We start with a nanobody that lies across the strands of its target, a DUF493 domain-containing protein from Thermodesulfobacteriota.

The target sequence is: MEKIPMQNNSCKPKIDYPCVWQYTVIGMDRQAVRAAVLEHVGDVEISLSDSMVSSGGRYISMKLELTVYSDYQRLRLYEVLAGHPDIKVVL

The starting nanobody is: EVQLVESGGGLVQPGGSLTLSCAASGFTVSLGPMAWYRQAPGKKRELVAFILEDGSTGYMDSVKGRFTISRDNAKNSVYLQMNSLRAEDTAVYYCAAYVLATYRLSWGQGTLVTVSS

Predicted starting complex, target first:
Amino acid sequence: MEKIPMQNNSCKPKIDYPCVWQYTVIGMDRQAVRAAVLEHVGDVEISLSDSMVSSGGRYISMKLELTVYSDYQRLRLYEVLAGHPDIKVVL
Amino acid sequence: EVQLVESGGGLVQPGGSLTLSCAASGFTVSLGPMAWYRQAPGKKRELVAFILEDGSTGYMDSVKGRFTISRDNAKNSVYLQMNSLRAEDTAVYYCAAYVLATYRLSWGQGTLVTVSS
Repeated sequence: MEKIPMQNNSCKPKIDYPCVWQYTVIGMDRQAVRAAVLEHVGDVEISLSDSMVSSGGRYISMKLELTVYSDYQRLRLYEVLAGHPDIKVVL
Repeated sequence: EVQLVESGGGLVQPGGSLTLSCAASGFTVSLGPMAWYRQAPGKKRELVAFILEDGSTGYMDSVKGRFTISRDNAKNSVYLQMNSLRAEDTAVYYCAAYVLATYRLSWGQGTLVTVSS
């Protein structure tokens, strides 16, 4: 029914693709985070909006939504964004 | 193996308070991002709050000022203090840990919070 991320080797609900997936992308510089996201999604239609500002104002987050077509695409985007020097974490 | 066990959910009246707890094993809560998510019936899961390894926190707009995420390294636990609860806060609340080695979230089973008169 609802999608719940996997815990170690547990049963996982199947995700029905295509679907709209939400990422929360956290970094220190809004422009740099935005640029990093746009670099990796290219011409794909996306929604990218401001979300949260951390305590002390050190971090900002942006909500990224886009249609994903497979587990590989969805999980690969986590990996490439998390590896970017201007991105602290992708939730 | 990462295990996260949430507790503290229950039935509470509007304006009331609850403290959710998340006990972790197989993961050190001070070494990576932790978060609380919630999912109400018929709605998408949404990020409620996060806490980073350096102690920085963030909150969704609708809970800012009412909810506080915190971490107790000695108990290897993360908490969500929820004050001034509203009916729209009714949801199953999930603790999540970001596992750097896999770039994936590990989740608990959830704890139900019902805010009703």

Every structure and outcome here is computed, and none has been measured at the bench. Numbering runs sequentially along each chain, without an antibody scheme.

The binder's Leu47 and Phe50 cover a hydrophobic patch formed by target Ile26, Met52 and Leu91. Of the binder's three variable loops, CDR1 meets target Val89, CDR2 follows the target loop from Ser55 to Tyr59, and CDR3 reaches target Ala82, Val89 and Leu91. We compare each variant with the best design so far, which we call the reference.

We begin with Tyr98→Pro in CDR3, and predicted binding is improved. The tyrosine rests against target Val89 and Leu91, whereas the proline here keeps only Leu91. Proline may help by restricting the loop's shape, but the contacts do not explain the gain. This variant becomes the reference.

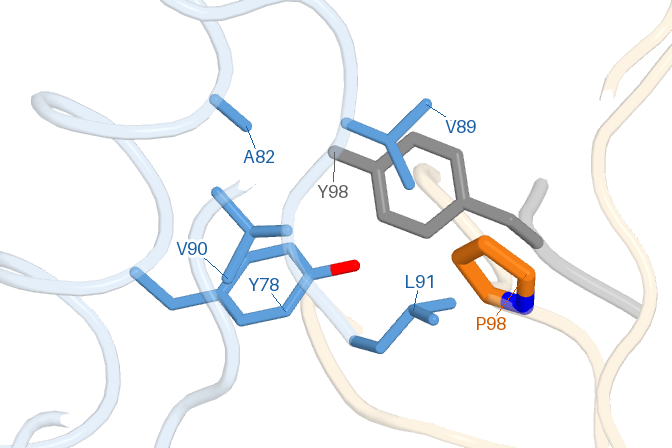
Tyr98→Pro, with the old side chain in gray, the new one in orange, and target residues including Val89 and Leu91 in blue. Only one of the repeated predictions is pictured each time, with dashes for its possible hydrogen bonds; the text counts only contacts that most of the models share.

Next come Leu52→Met and Leu105→Ala, which together are expected to enhance affinity. The binder's new Met52 keeps the leucine's contact with target Tyr59 and also reaches Ile26, as a longer, flexible side chain can. Binder Ala105 gives up target Leu91, the pose shifts, and binder Tyr37 gains a hydrogen bond to target Thr24. We cannot divide the credit, and both mutations are carried forward.

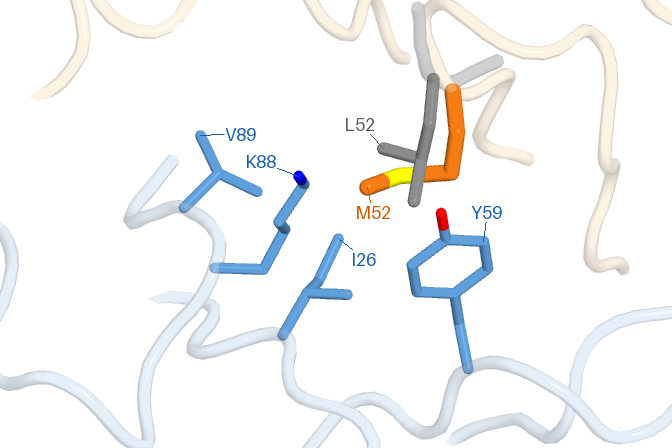
Leu52→Met beside target Ile26, Tyr59, Lys88 and Val89.

With Phe50→His and Arg104→Asp, predicted affinity is far lower. Binder Asp104 gains a salt bridge to target Arg74. Binder His50 still meets target Ile26 and Met52, but trades Ser54 and Tyr59 for Leu91. A smaller, polar ring plausibly suits this greasy patch less well, although the pair does not isolate it. The reference stays.

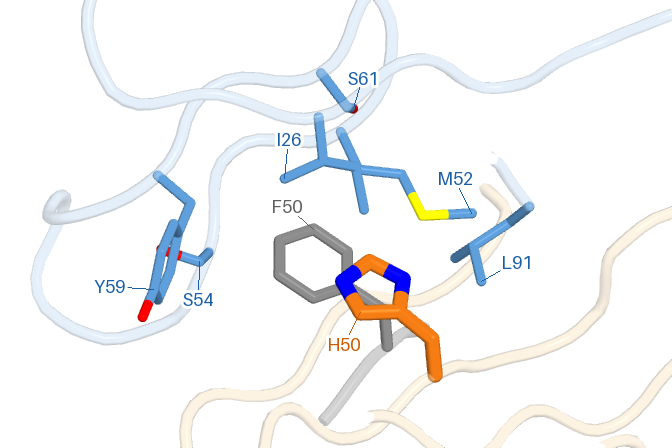
Phe50→His among target Ile26, Met52, Ser54, Tyr59 and Leu91.

Now take Pro98→Tyr, which is predicted to be harmful. In the current reference, the proline touches target Val89 and Leu91 and has a backbone hydrogen bond to Tyr78. The tyrosine sits against target Ala82 and Val89 in a shifted pose, while binder Ala101 and Thr102 lose their packing against target Tyr78 and Leu75. In this setting the larger ring seems to unseat the loop, and we keep proline.

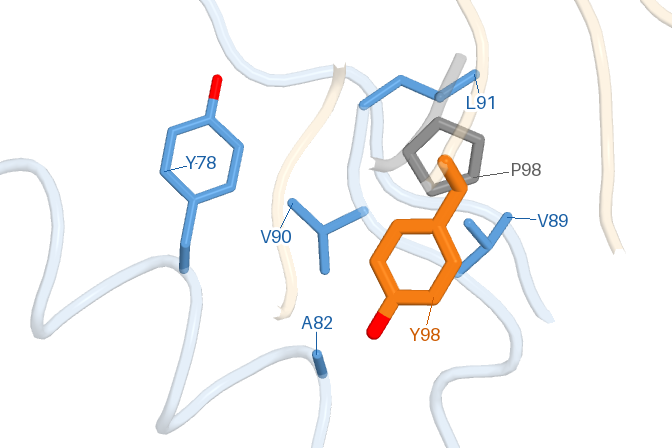
Pro98→Tyr near target Tyr78, Ala82, Val89 and Leu91.

The variant combining Met52→Ile, Glu53→Tyr, Asp54→Leu and Ala101→Ile is predicted to bind far worse. The binder loses its salt bridges from Glu53 to target Lys88 and from Asp54 to target Arg58, along with Asp54's hydrogen bond to target Tyr59. Binder Ile52 no longer reaches target Ile26, and the pose moves, with binder Ile101 gaining a backbone hydrogen bond to target Arg74. The CDR2 losses are a likely cause, but no single mutation can be blamed, and none is kept.

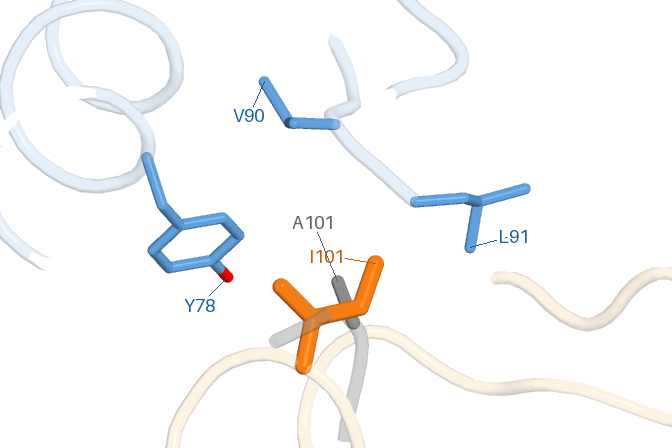
Ala101→Ile beside target Tyr78, Val90 and Leu91.

Glu53→Gln with Tyr103→Val leaves predicted binding essentially unchanged. The first removes the salt bridge to target Lys88, and the second a contact with target Lys12. Both interactions look dispensable, perhaps because water serves these lysines about as well. We stay with the reference.

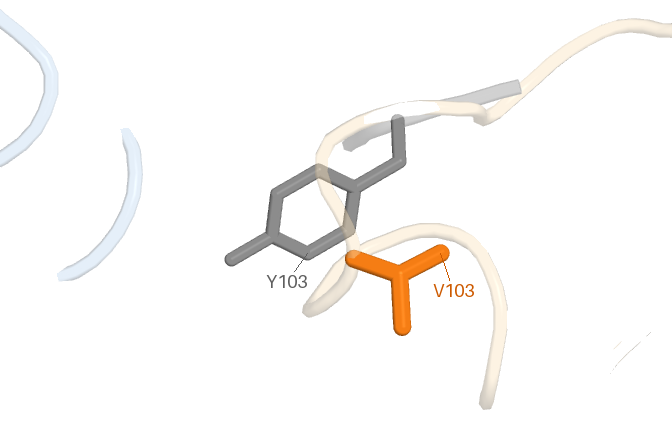
Tyr103→Val, with the old binder overlaid on the new pose and no target residue near enough to draw.

Pro33→Val with Tyr103→Arg is predicted to be harmless, though no help. The valine touches target Val89 as the proline does, and the arginine lies against target Tyr78 and forms a salt bridge with Glu79. The pose shifts, however, and other CDR3 contacts with target Tyr78 and Leu75 go. Gains and losses may cancel, and the pair is set aside.

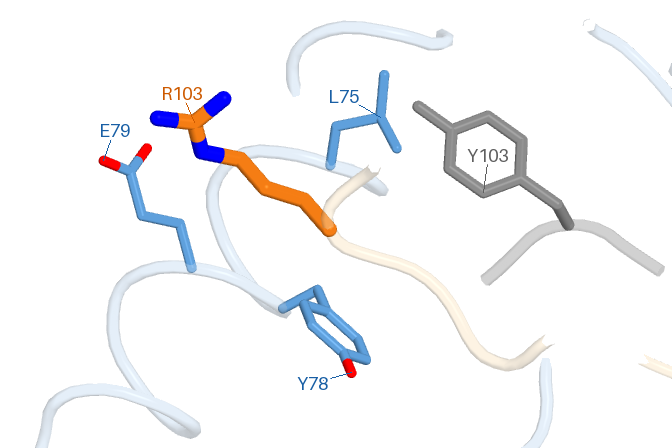
Tyr103→Arg near target Leu75, Tyr78 and Glu79, with the old binder overlaid on the new pose.

For Glu53→Trp and Val99→Met, predicted affinity is about the same. The tryptophan leans on target Lys88 in place of the salt bridge, and binder position 99 only grazes target Tyr78 either way. Again, binder position 53 appears not to need a charge. Neither mutation is retained.

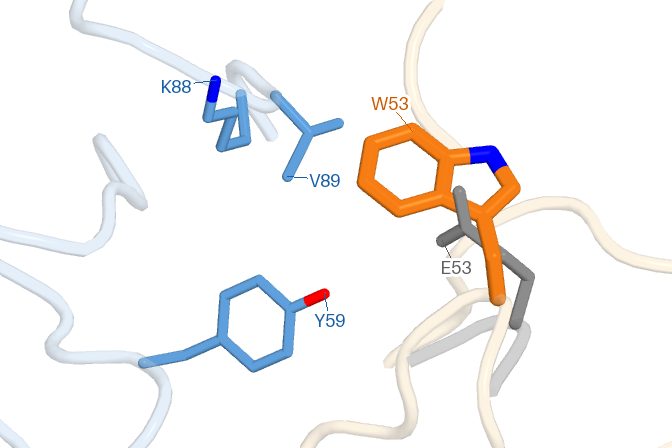
Glu53→Trp beside target Tyr59, Lys88 and Val89.

Thr102→Ile on its own makes no real difference to predicted binding. The threonine has a backbone hydrogen bond to target Arg74 and nestles against Leu75 and Tyr78, two residues the isoleucine merely brushes. Those contacts apparently contribute little, and the reference stands.

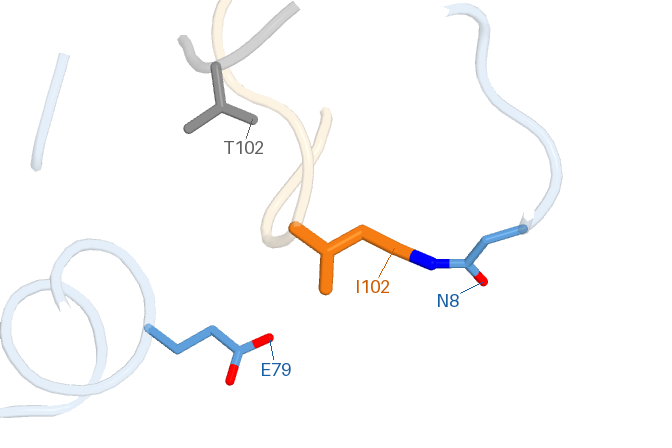
Thr102→Ile with target Asn8 and Glu79, the old binder superimposed on the new pose.

When Phe50→Tyr is paired with Tyr103→Val, predicted binding is reduced. Binder Tyr50 gains a hydrogen bond to the backbone of target Ser54 but loses Tyr59, and the valine again has no lasting partner. Since Tyr103→Val has already appeared in a neutral pair, suspicion falls on binder position 50, where burying a hydroxyl may cost more than its hydrogen bond repays. We keep neither.

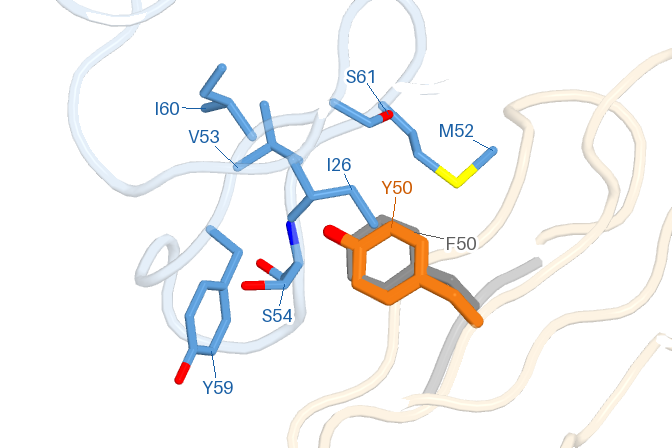
Phe50→Tyr among target Ile26, Met52, Ser54 and Tyr59.

Tyr103→Phe is predicted to be neutral. The ring leaves target Lys12 and just skims Glu2, while binder Thr102 loses target Leu75. The tyrosine's hydroxyl seems unimportant here, and the reference remains.

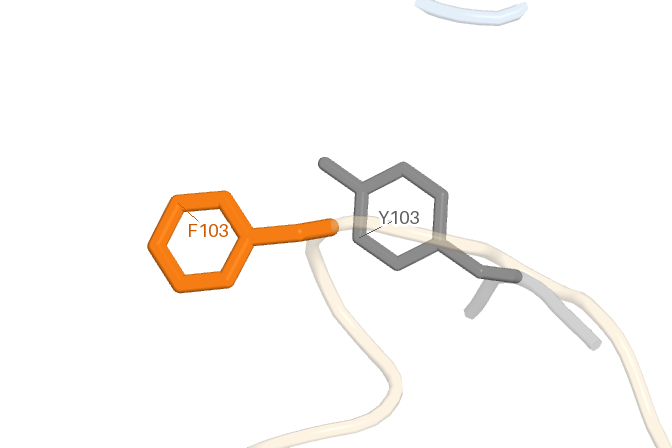
Tyr103→Phe, with the old binder overlaid on the new pose and no target residue within drawing range.

Together, Phe50→Leu, Asp54→Trp, Thr57→Gln and Thr102→Ile are expected to reduce affinity sharply. In a shifted pose, binder Leu50 keeps target Ile26 and Met52 but loses Ser54 and Tyr59. Binder Trp54 still hydrogen-bonds to target Tyr59 but cannot form the salt bridge with Arg58, while binder Gln57 preserves the backbone pairing with target Ser55. Because Thr102→Ile alone is neutral, the lost ring and lost charge are the likeliest causes, though neither is isolated. The variant is dropped.

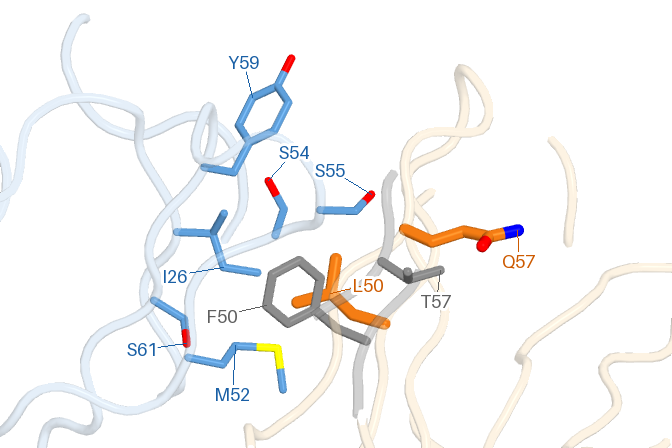
Phe50→Leu and Thr57→Gln with target Ile26, Met52, Ser54, Ser55 and Tyr59.

Now consider Ser56→Asp, Gly58→Ala, Tyr103→Arg and Arg104→His, for which predicted affinity is higher. Where binder Ser56 simply touches target Tyr59, the aspartate adds a salt bridge to target Arg58 and hydrogen bonds to Ser54 and the backbone of Ser55 and Gly56. A carboxylate is a natural partner for a loop offering hydrogen-bond donors and a positive charge. Binder Ala58 sets its methyl group against target Met52 and Ser54, and binder His104 hydrogen-bonds to target Arg74 and meets Leu75. Binder Arg103 finds no consistent partner. The aspartate is an attractive explanation, but the pose also moves and the credit belongs to the group. All four enter the reference.

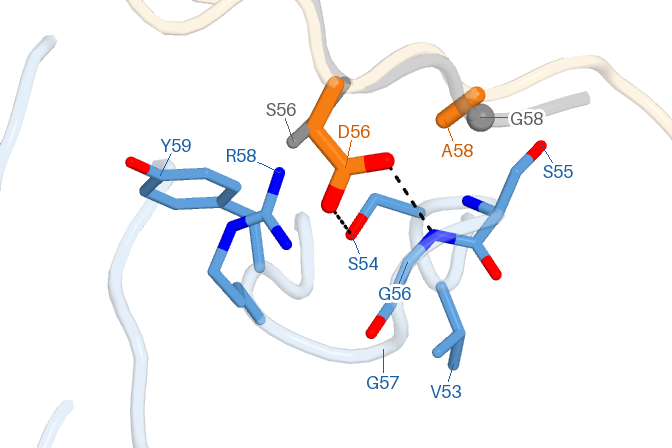
Ser56→Asp and Gly58→Ala along the target stretch from Val53 to Tyr59.

With Ala35→Leu, predicted binding is about unchanged. The leucine makes fuller contact with target Leu91, which the alanine scarcely reaches, and binder Met52 picks up target Val89 as the pose shifts. Extra hydrophobic contact brings no evident benefit here, so alanine stays.

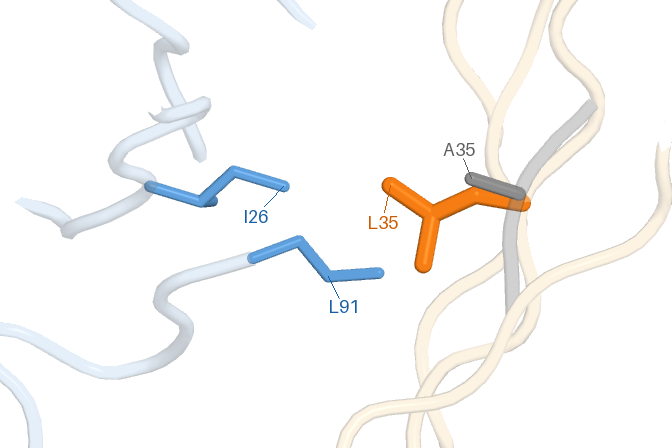
Ala35→Leu beside target Ile26 and Leu91.

The variant carrying Pro33→Val and Pro98→Tyr is predicted to bind better. The valine keeps target Val89, and the tyrosine spans target Val89, Val90 and Leu91, adding Val90 to the proline's contacts. The pose shifts, binder Met52 and Leu100 reach target Lys88, and binder Arg103 gains a backbone hydrogen bond to target Tyr78. Recall that Pro98→Tyr alone is predicted to be harmful in an earlier reference. The valine, the intervening mutations or both may let the ring settle differently. We carry the pair forward.

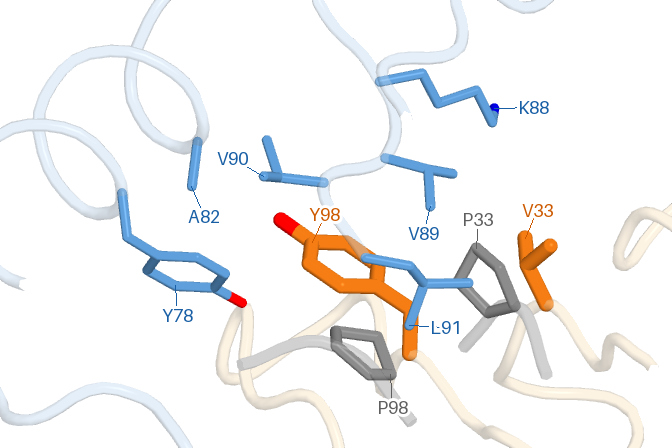
Pro98→Tyr and Pro33→Val near target Tyr78, Lys88, Val89, Val90 and Leu91.

Arg103→Ser leaves predicted affinity much as it is. The serine loses the contact with target Ala82 but keeps the backbone hydrogen bond to Tyr78, which suggests that the side chain matters little. The reference keeps its arginine.

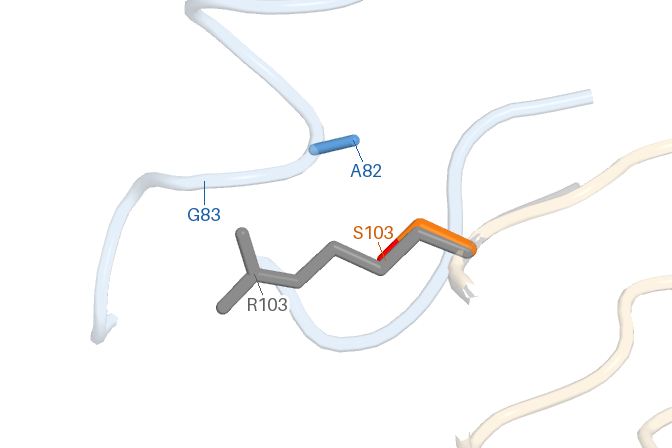
Arg103→Ser beside target Ala82 and Gly83.

That reference is the best design overall, and it is predicted to bind far better than the start. It carries Pro33→Val, Leu52→Met, Ser56→Asp, Gly58→Ala, Tyr103→Arg, Arg104→His and Leu105→Ala, with position 98 back at tyrosine, and its interface is modelled with confidence.

Its sequence is: EVQLVESGGGLVQPGGSLTLSCAASGFTVSLGVMAWYRQAPGKKRELVAFIMEDGDTAYMDSVKGRFTISRDNAKNSVYLQMNSLRAEDTAVYYCAAYVLATRHASWGQGTLVTVSS

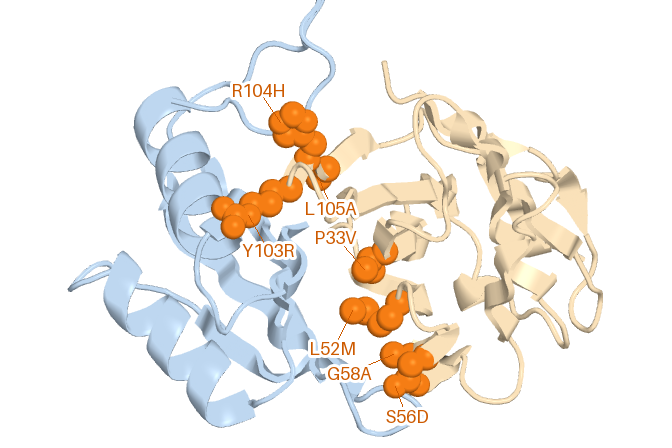
The whole final complex, with the target in pale blue, the binder in pale orange, and side chains that differ from the start as orange spheres.

So what does this target want? The predictions favor hydrophobic cover for its strands, with binder Phe50 over target Ile26 and Met52, a flexible methionine at binder position 52, and a small alanine at 58. Along the target loop from Ser54 to Tyr59, they favor short acidic side chains, with binder Asp54 and Asp56 both engaging target Arg58 and binder position 57 pairing backbone to backbone with target Ser55. Over target Val89 to Leu91, they favor binder Tyr98 in the company of Val33 and the other final residues, although proline does better in earlier settings.

Binder positions 53 and 103 tolerate quite different side chains. What the predictions argue against is replacing binder Phe50 with something smaller or more polar, or Asp54 with something hydrophobic, bearing in mind that these mutations only appear alongside others. And since an added contact often leaves predicted affinity no higher, each mutation is best judged by how the whole binder sits.